A glutamate juts from a helix in the binding site of this target, a DUF4333 domain-containing protein from Mycobacteriaceae, with loops and a strand edge alongside. The binder is an antibody Fv. All structures and binding outcomes here are computational estimates, and none has been measured.

Target sequence: MVSGGLSVASLALHAGIAQAQAPTVIPEAAAQTIVDVVSESTGFVPTDVECPSGVDAVVGQQFECAVTGPEGPYTAYMQISKVDGTYVEYQITTRRD

Starting design: VH: QVQLVQSGAEVKKPGASVKVSCKASGYTFTDYNINWVRQATGQGLEWMGGMIVSSGITGYAQKFQGRVTMTTNTAISTAYMELSSLRSEDTAVYYCVRAEPLEFLNTNSKIDDPWGQGTLVTVSS VL: QSVLTQPPSASGTPGQRVTISCSGSSSNIGGGTVSWYQQLPGTAPKLLIYSNSKRASGVPDRFSGSKSGTSASLAIGGLQSEDEADYYCAAFDYSLDDDRVFGGGTRLTVL

A model of the two together, with the target as the first chain:
């Protein structure tokens, strides 16, 4: 089961007529992206990442995710930089809480 | 101007230990992580582990758990990697690599991945 | 033996496009991101591509990366003699101990 992108299936099934609502970011997919980016860049895998539901998948949209790293809690600040079908790219910055 | 300068080549016998140093300059040493990677002759790269310099927290690759110790002396901006119980298959070039801190990660400004020049460790009897 | 599989060699002529493959599994490439490193002869490796397709600073846009399923690909367009190097893919493997793993490397020859 792919959980790493937009949930086109869930929104497409509900908005299949006239595209009544935009797709939203899948929280688990955004969280996995943060896990990957943090691991790749720092050498350390976060132990937990939690992202909000209901975030519209549009370029420029911002949201925050909670990250548990080796030194404790951090916040990841997400900005959507590209949307291409189910594929979403993010600009990510982090700060220690 | 960021530099990681490593200690010189070493020749060791099986069963001995080696400690490689990596002196950082051109940036605030405690603001970043240091990872260690090795490359055996005729083989690819192998990640050994890393350290969060500010806190001293380490994470070691499973293959090296129990044989590797990573430390720092922040007063002289130097990281160390010590590998014990050396075997002939540990003959490799050992690199230190600066890595981004989780505290200030920014995906739009990744410039490069500064590497030390490498330290050849030869294990032979 | 590498967790990620690359062809041991590749070749091309100046001006042409070359691709280098990297094959993994659902616990690494399939579930995560891929980075690529270039190692010129006699030098330390250098980050080329991170987060599947993003170029590191200073890397020309003729270098591109992509990922599909459990495989990744590095493409080098407009091949130049200075591109002759070893190329490594890397990813984290989340199945056991969250270790970073590398491919075995591809020696690219510019003919």

Numbering is sequential along each chain, with binder residues marked VH or VL. Each candidate is compared with the template, meaning the best design so far.

Candidate 1 combines VH p.Ser55His, VH p.Ile57Val and VL p.Phe92Tyr. In this variant, predicted recognition of the target is far poorer. In the template, VH Ser55 hydrogen-bonds to target Glu71, VH Ile57 rests on Pro70 and Glu71, and VL Phe92 covers the end of the target helix. The variant cannot be placed reliably, so there are no new contacts to explain the drop.

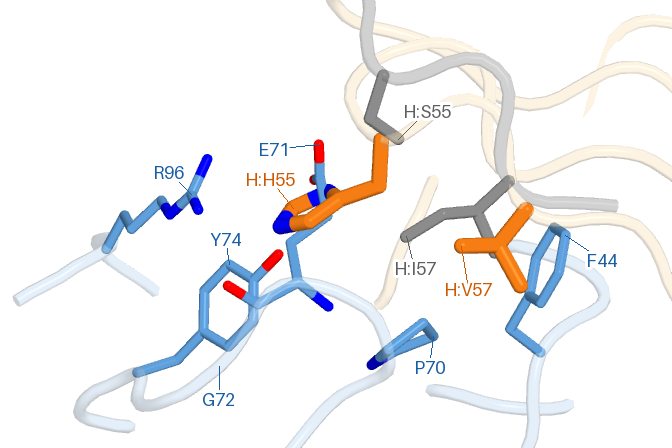
VH p.Ser55His and p.Ile57Val laid onto the template's pose near target Pro70 and Glu71, with old side chains gray, new ones orange and target residues blue. Dashes in these pictures mark polar contacts in a single prediction; the description keeps to bonds found in a majority of the models.

Candidate 2, VH p.Leu102Ile, makes predicted binding stronger. The leucine touches target Val38, Tyr74 and Thr94. Isoleucine keeps the first two and the backbone hydrogen bond to Thr94, and also reaches Thr42, Phe44 and Pro70, so its branching may suit this largely nonpolar pocket. VH Phe104 also gains contact with target Arg95. This becomes the template.

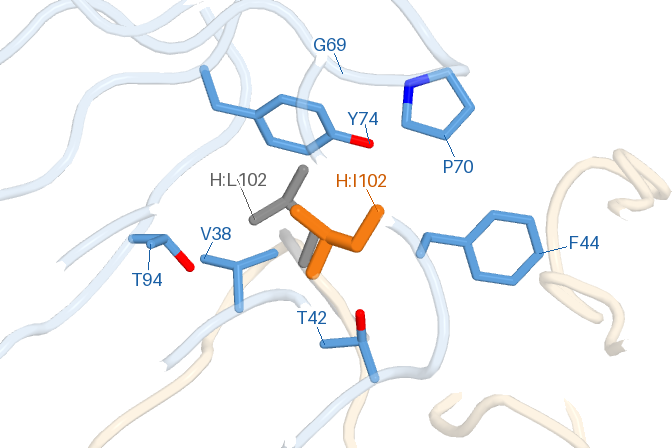
VH p.Leu102Ile among target Val38, Thr42, Phe44, Pro70 and Tyr74.

Candidate 3, VH p.Glu103Asp, appears to compromise binding severely, per the prediction. The glutamate lies against target Tyr74, Arg95 and Arg96. Aspartate has the same charge and less reach, which might matter in this particular template, but no trustworthy pose emerges to check that.

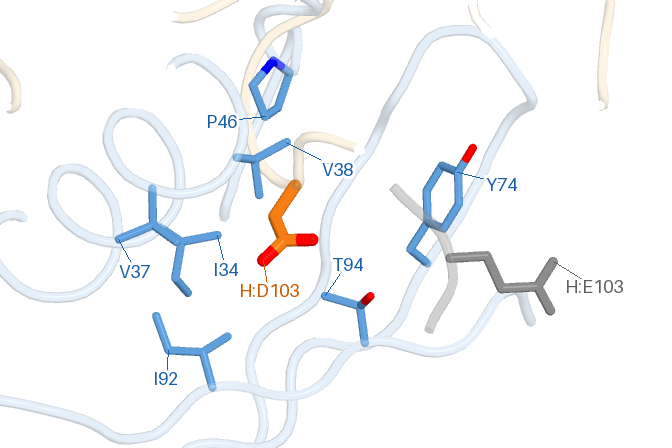
VH p.Glu103Asp laid onto the template's pose, with target Val38, Tyr74 and Thr94.

Candidate 4 carries VH p.Ile102Leu, VH p.Phe104Tyr and VL p.Asp99Asn, and outperforms the template in modelled binding. VH Leu102 resumes its original contacts. VH Tyr104 only grazes target Thr94 and Arg95, where phenylalanine had backbone hydrogen bonding and packing, and VL Asn99 brushes target Val45. VH Glu103 gains a salt bridge to target Arg96 and VL Thr33 a backbone hydrogen bond to Asp36, while VL Gly31 loses its bond to Gln32. The benefit may be indirect, and no single swap can claim it. All three go into the template.

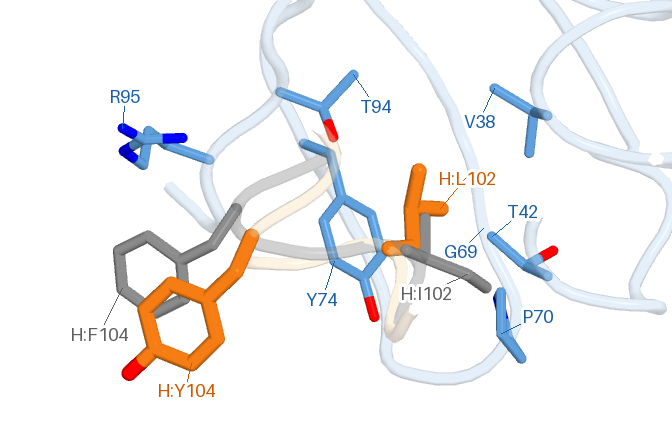
VH p.Ile102Leu and p.Phe104Tyr near target Val38, Tyr74, Thr94 and Arg95.

Candidate 5 brings VH p.Gly59Ser, VH p.Asn108Gln and VL p.Phe92Tyr. Predicted binding verdict: steady. VH Ser59 meets target Phe44 more fully than glycine, VH Gln108 stays against Gln91 but loses a backbone hydrogen bond, and VL Tyr92 trades contact with Asp36 for a hydrogen bond to the Ser39 backbone. Gains and losses may cancel, and the template stays.

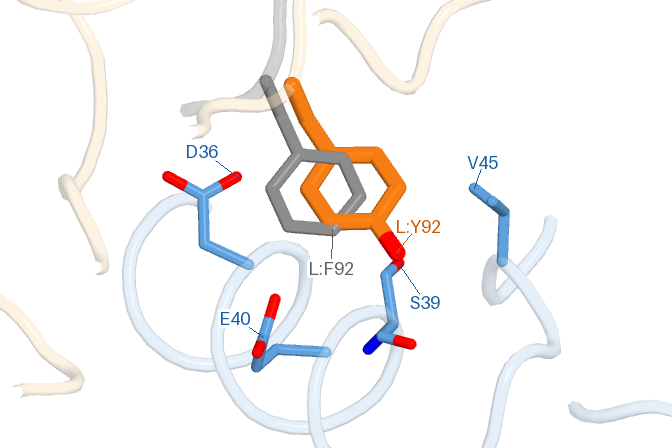
VL p.Phe92Tyr beside target Asp36, Ser39 and Glu40.

In candidate 6, the VH p.Asp113Arg variant, predicted recognition is better. The aspartate has no lasting target contact, whereas arginine forms a salt bridge with target Glu40, the helix glutamate. A long, positive side chain plausibly reaches a carboxylate that a short, negative one could only repel. VH Asn35 also gains a hydrogen bond to the target's Thr42 backbone. This is the new template.

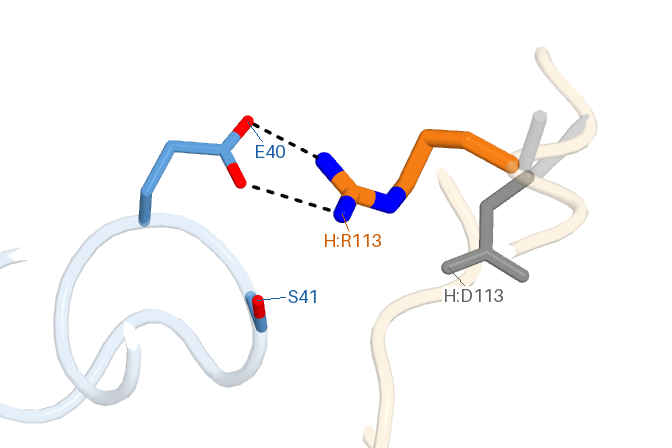
VH p.Asp113Arg with target Glu40 and Ser41.

Candidate 7 repeats VH p.Glu103Asp, which now appears neutral for computed binding. The salt bridge to target Arg96 becomes simple packing, and either acid sits near the like charge of target Glu71. The same swap evidently fares differently in different backgrounds, though the contacts don't show why. It is not kept.

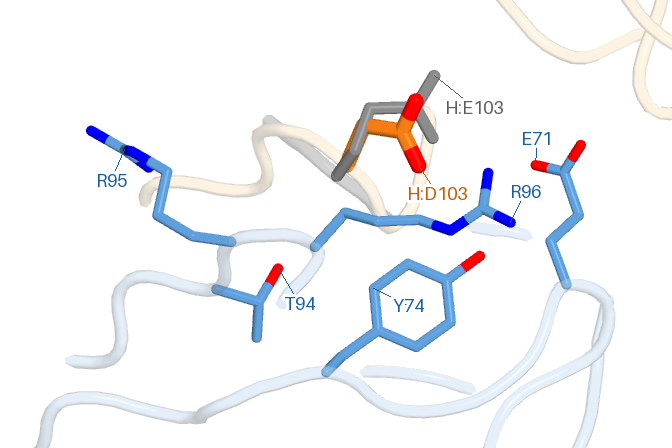
VH p.Glu103Asp near target Glu71 and Arg96.

Candidate 8, with VL p.Ser51Lys, VL p.Ser53Tyr and VL p.Tyr94Phe, appears to compromise binding in the model. VL Lys51 gains a hydrogen bond to the target's Tyr90 backbone, but the other two swaps turn hydrogen bonds to target Glu89 and Asp36 into packing. VH Glu103 also loses its salt bridge. Depriving carboxylates of their donors is a plausible cost, though the swaps can't be separated.

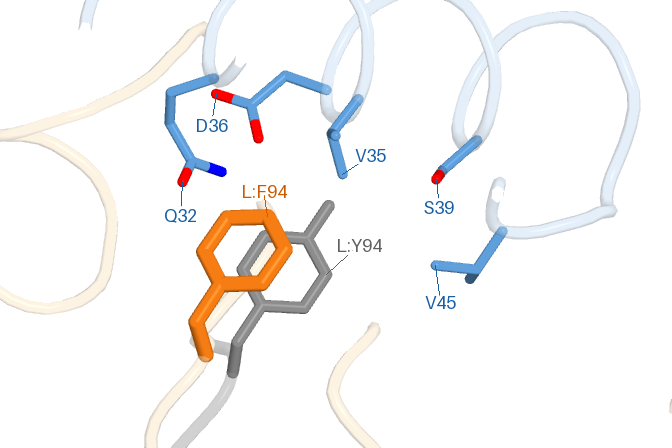
VL p.Tyr94Phe against target Gln32, Val35 and Asp36.

Candidate 9 is the binder carrying VH p.Asn33Leu, which underperforms the template in predicted binding. Asparagine hydrogen-bonds to the backbone of target Thr42, while leucine can only lean on Thr42 and Phe44. The VH Glu103 salt bridge disappears too. Extra nonpolar contact seems a poor trade for satisfying a backbone polar group.

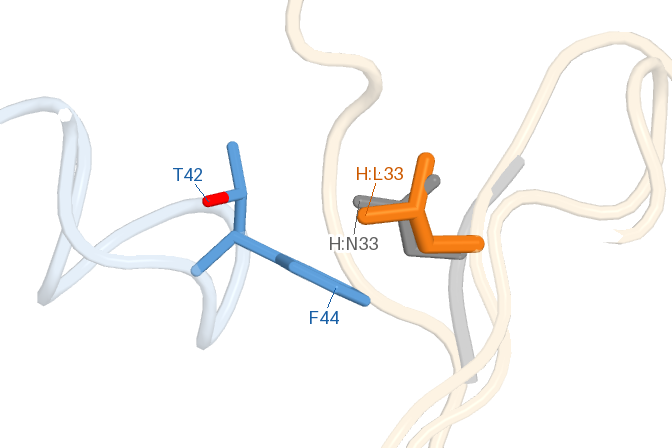
VH p.Asn33Leu beside target Thr42 and Phe44.

For candidate 10, VL p.Ser35Gly, the computed binding verdict is about even. Serine only skims target Glu40 and glycine makes no consistent contact, so there is probably little to lose. The template is unchanged.

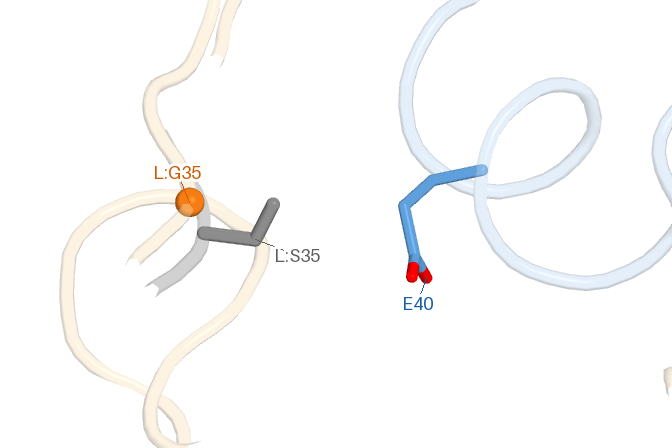
VL p.Ser35Gly near target Glu40.

Candidate 11 combines VH p.Tyr104Phe, VL p.Ser53Asp and VL p.Arg100Phe. In this variant, modelled recognition is far poorer. VL Arg100 hydrogen-bonds to the backbone of target Ser39 and Gly43, and phenylalanine leaves that helix end unengaged. VL Asp53 puts a negative charge beside target Glu89 in place of a hydrogen bond, while VH position 104 remains marginal. The pose shifts, and VL Thr33 loses its bonds to target Asp36. Lost anchoring and repulsion could both contribute.

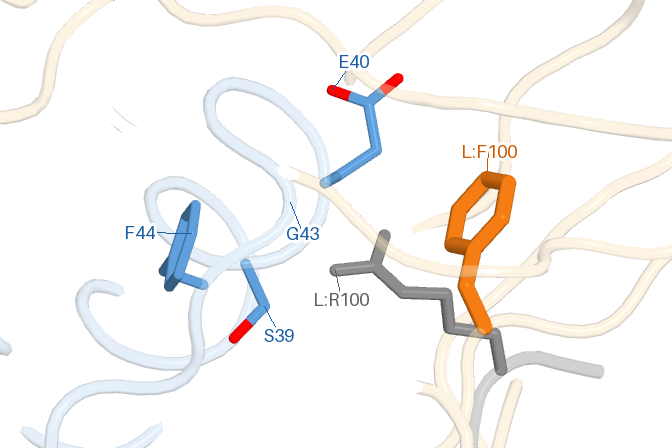
VL p.Arg100Phe with target Ser39, Glu40, Gly43 and Phe44.

Candidate 12, with VH p.Ile57Met, VH p.Arg113Ser and VL p.Ser53Arg, makes predicted binding much weaker. VH Ser113 gives up the salt bridge to target Glu40, and VH Met57 keeps Pro70 but loses Glu71. VL Arg53 pairs with target Glu89, yet also approaches the positive Lys82. VH Asn35, Ser55 and Glu103 lose polar contacts as well. This fits an important role for the Glu40 bridge without isolating it.

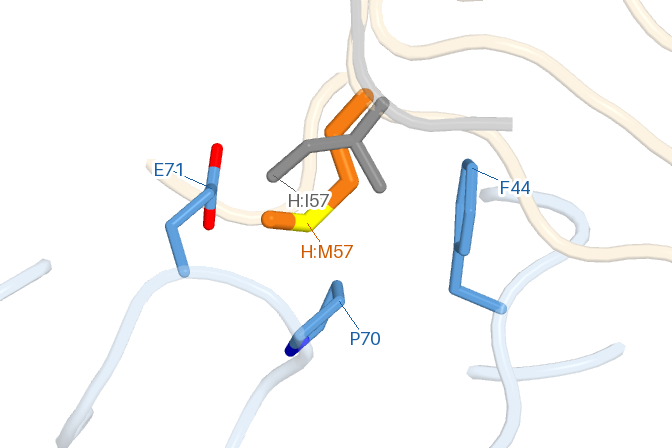
VH p.Ile57Met near target Phe44, Pro70 and Glu71.

Candidate 13, VL p.Gly31Asn, appears neutral for binding, per the prediction. Either residue makes only glancing contact with target Gln32, suggesting a tolerant rim position. A new contact between VL Lys67 and target Tyr87 brings no evident benefit, and the swap is left out.

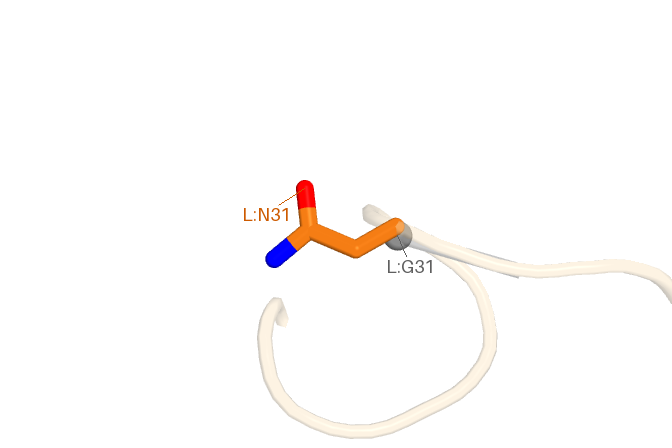
VL p.Gly31Asn, with no target residue close enough to draw.

Candidate 14 carries VH p.Asn108His and roughly matches the template in expected binding. Histidine lies against target Gln91 as asparagine does, and as glutamine does in candidate 5, so several polar side chains seem to serve. The template stays.

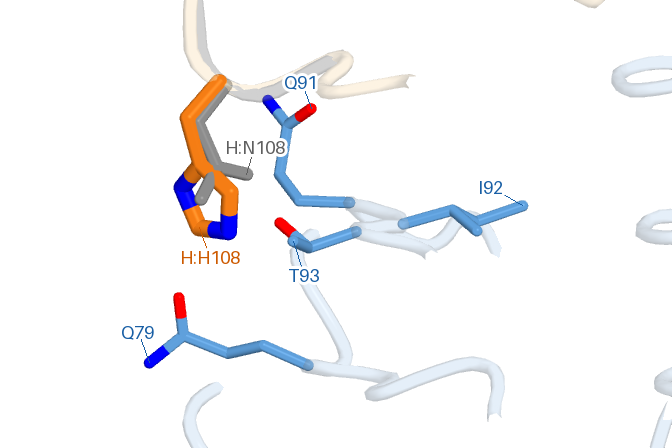
VH p.Asn108His beside target Gln91, Ile92 and Thr93.

For candidate 15, VH p.Leu102Asn, the predicted binding verdict is much worse. The backbone hydrogen bond to target Thr94 survives, and asparagine touches Thr42 and Tyr74, but packing against Val38 and Thr94 is gone. An amide probably pays to shed water in a pocket that suits leucine or isoleucine.

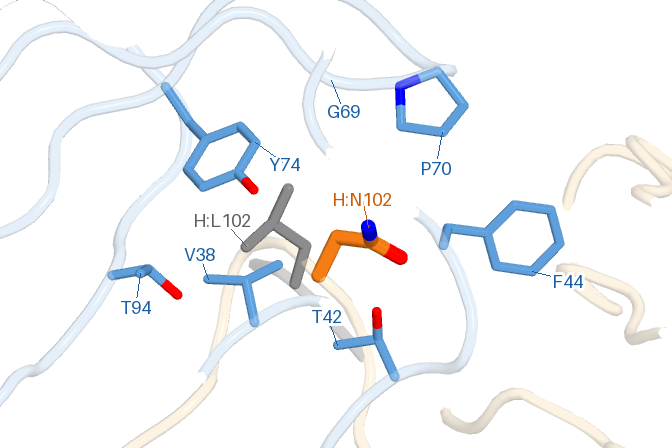
VH p.Leu102Asn among target Val38, Thr42, Tyr74 and Thr94.

The best design overall is candidate 6, predicted to bind far better than the start. Its net changes are VH p.Phe104Tyr, VH p.Asp113Arg and VL p.Asp99Asn.

Final design: VH: QVQLVQSGAEVKKPGASVKVSCKASGYTFTDYNINWVRQATGQGLEWMGGMIVSSGITGYAQKFQGRVTMTTNTAISTAYMELSSLRSEDTAVYYCVRAEPLEYLNTNSKIDRPWGQGTLVTVSS VL: QSVLTQPPSASGTPGQRVTISCSGSSSNIGGGTVSWYQQLPGTAPKLLIYSNSKRASGVPDRFSGSKSGTSASLAIGGLQSEDEADYYCAAFDYSLDDNRVFGGGTRLTVL

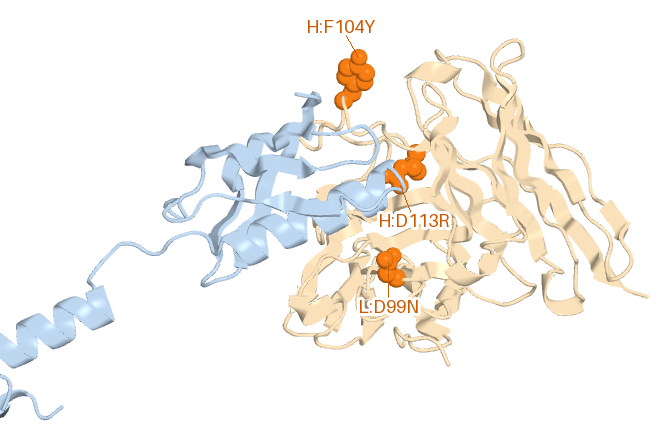
The whole final complex, with the target pale blue, the binder pale orange and side chains that differ from the start as orange spheres.

For this target, the predictions favor an aliphatic side chain at VH 102, in the pocket by target Val38 and Tyr74, while VH Leu105 and Thr107 pair backbone to backbone with the strand at Thr94 and Ile92. VH Ile52 and Ile57 cover the target loop at Pro70. The target's acids are best met with positive charge or hydrogen-bond donors: most clearly VH Arg113 for Glu40 and, on evidence from combined swaps, VL Tyr94 for Asp36 and VL Ser53 for Glu89. The backbone at the end of the target helix favors polar partners such as VH Asn33 and VL Arg100.

VH 108, VL 31 and VL 35 tolerate the swaps tried, while shortening VH Glu103 is risky in some backgrounds. The predictions argue against putting an amide in the nonpolar pocket, placing an acid beside target Glu89, or trading hydrogen bonds to the target's backbone and carboxylates for nonpolar bulk.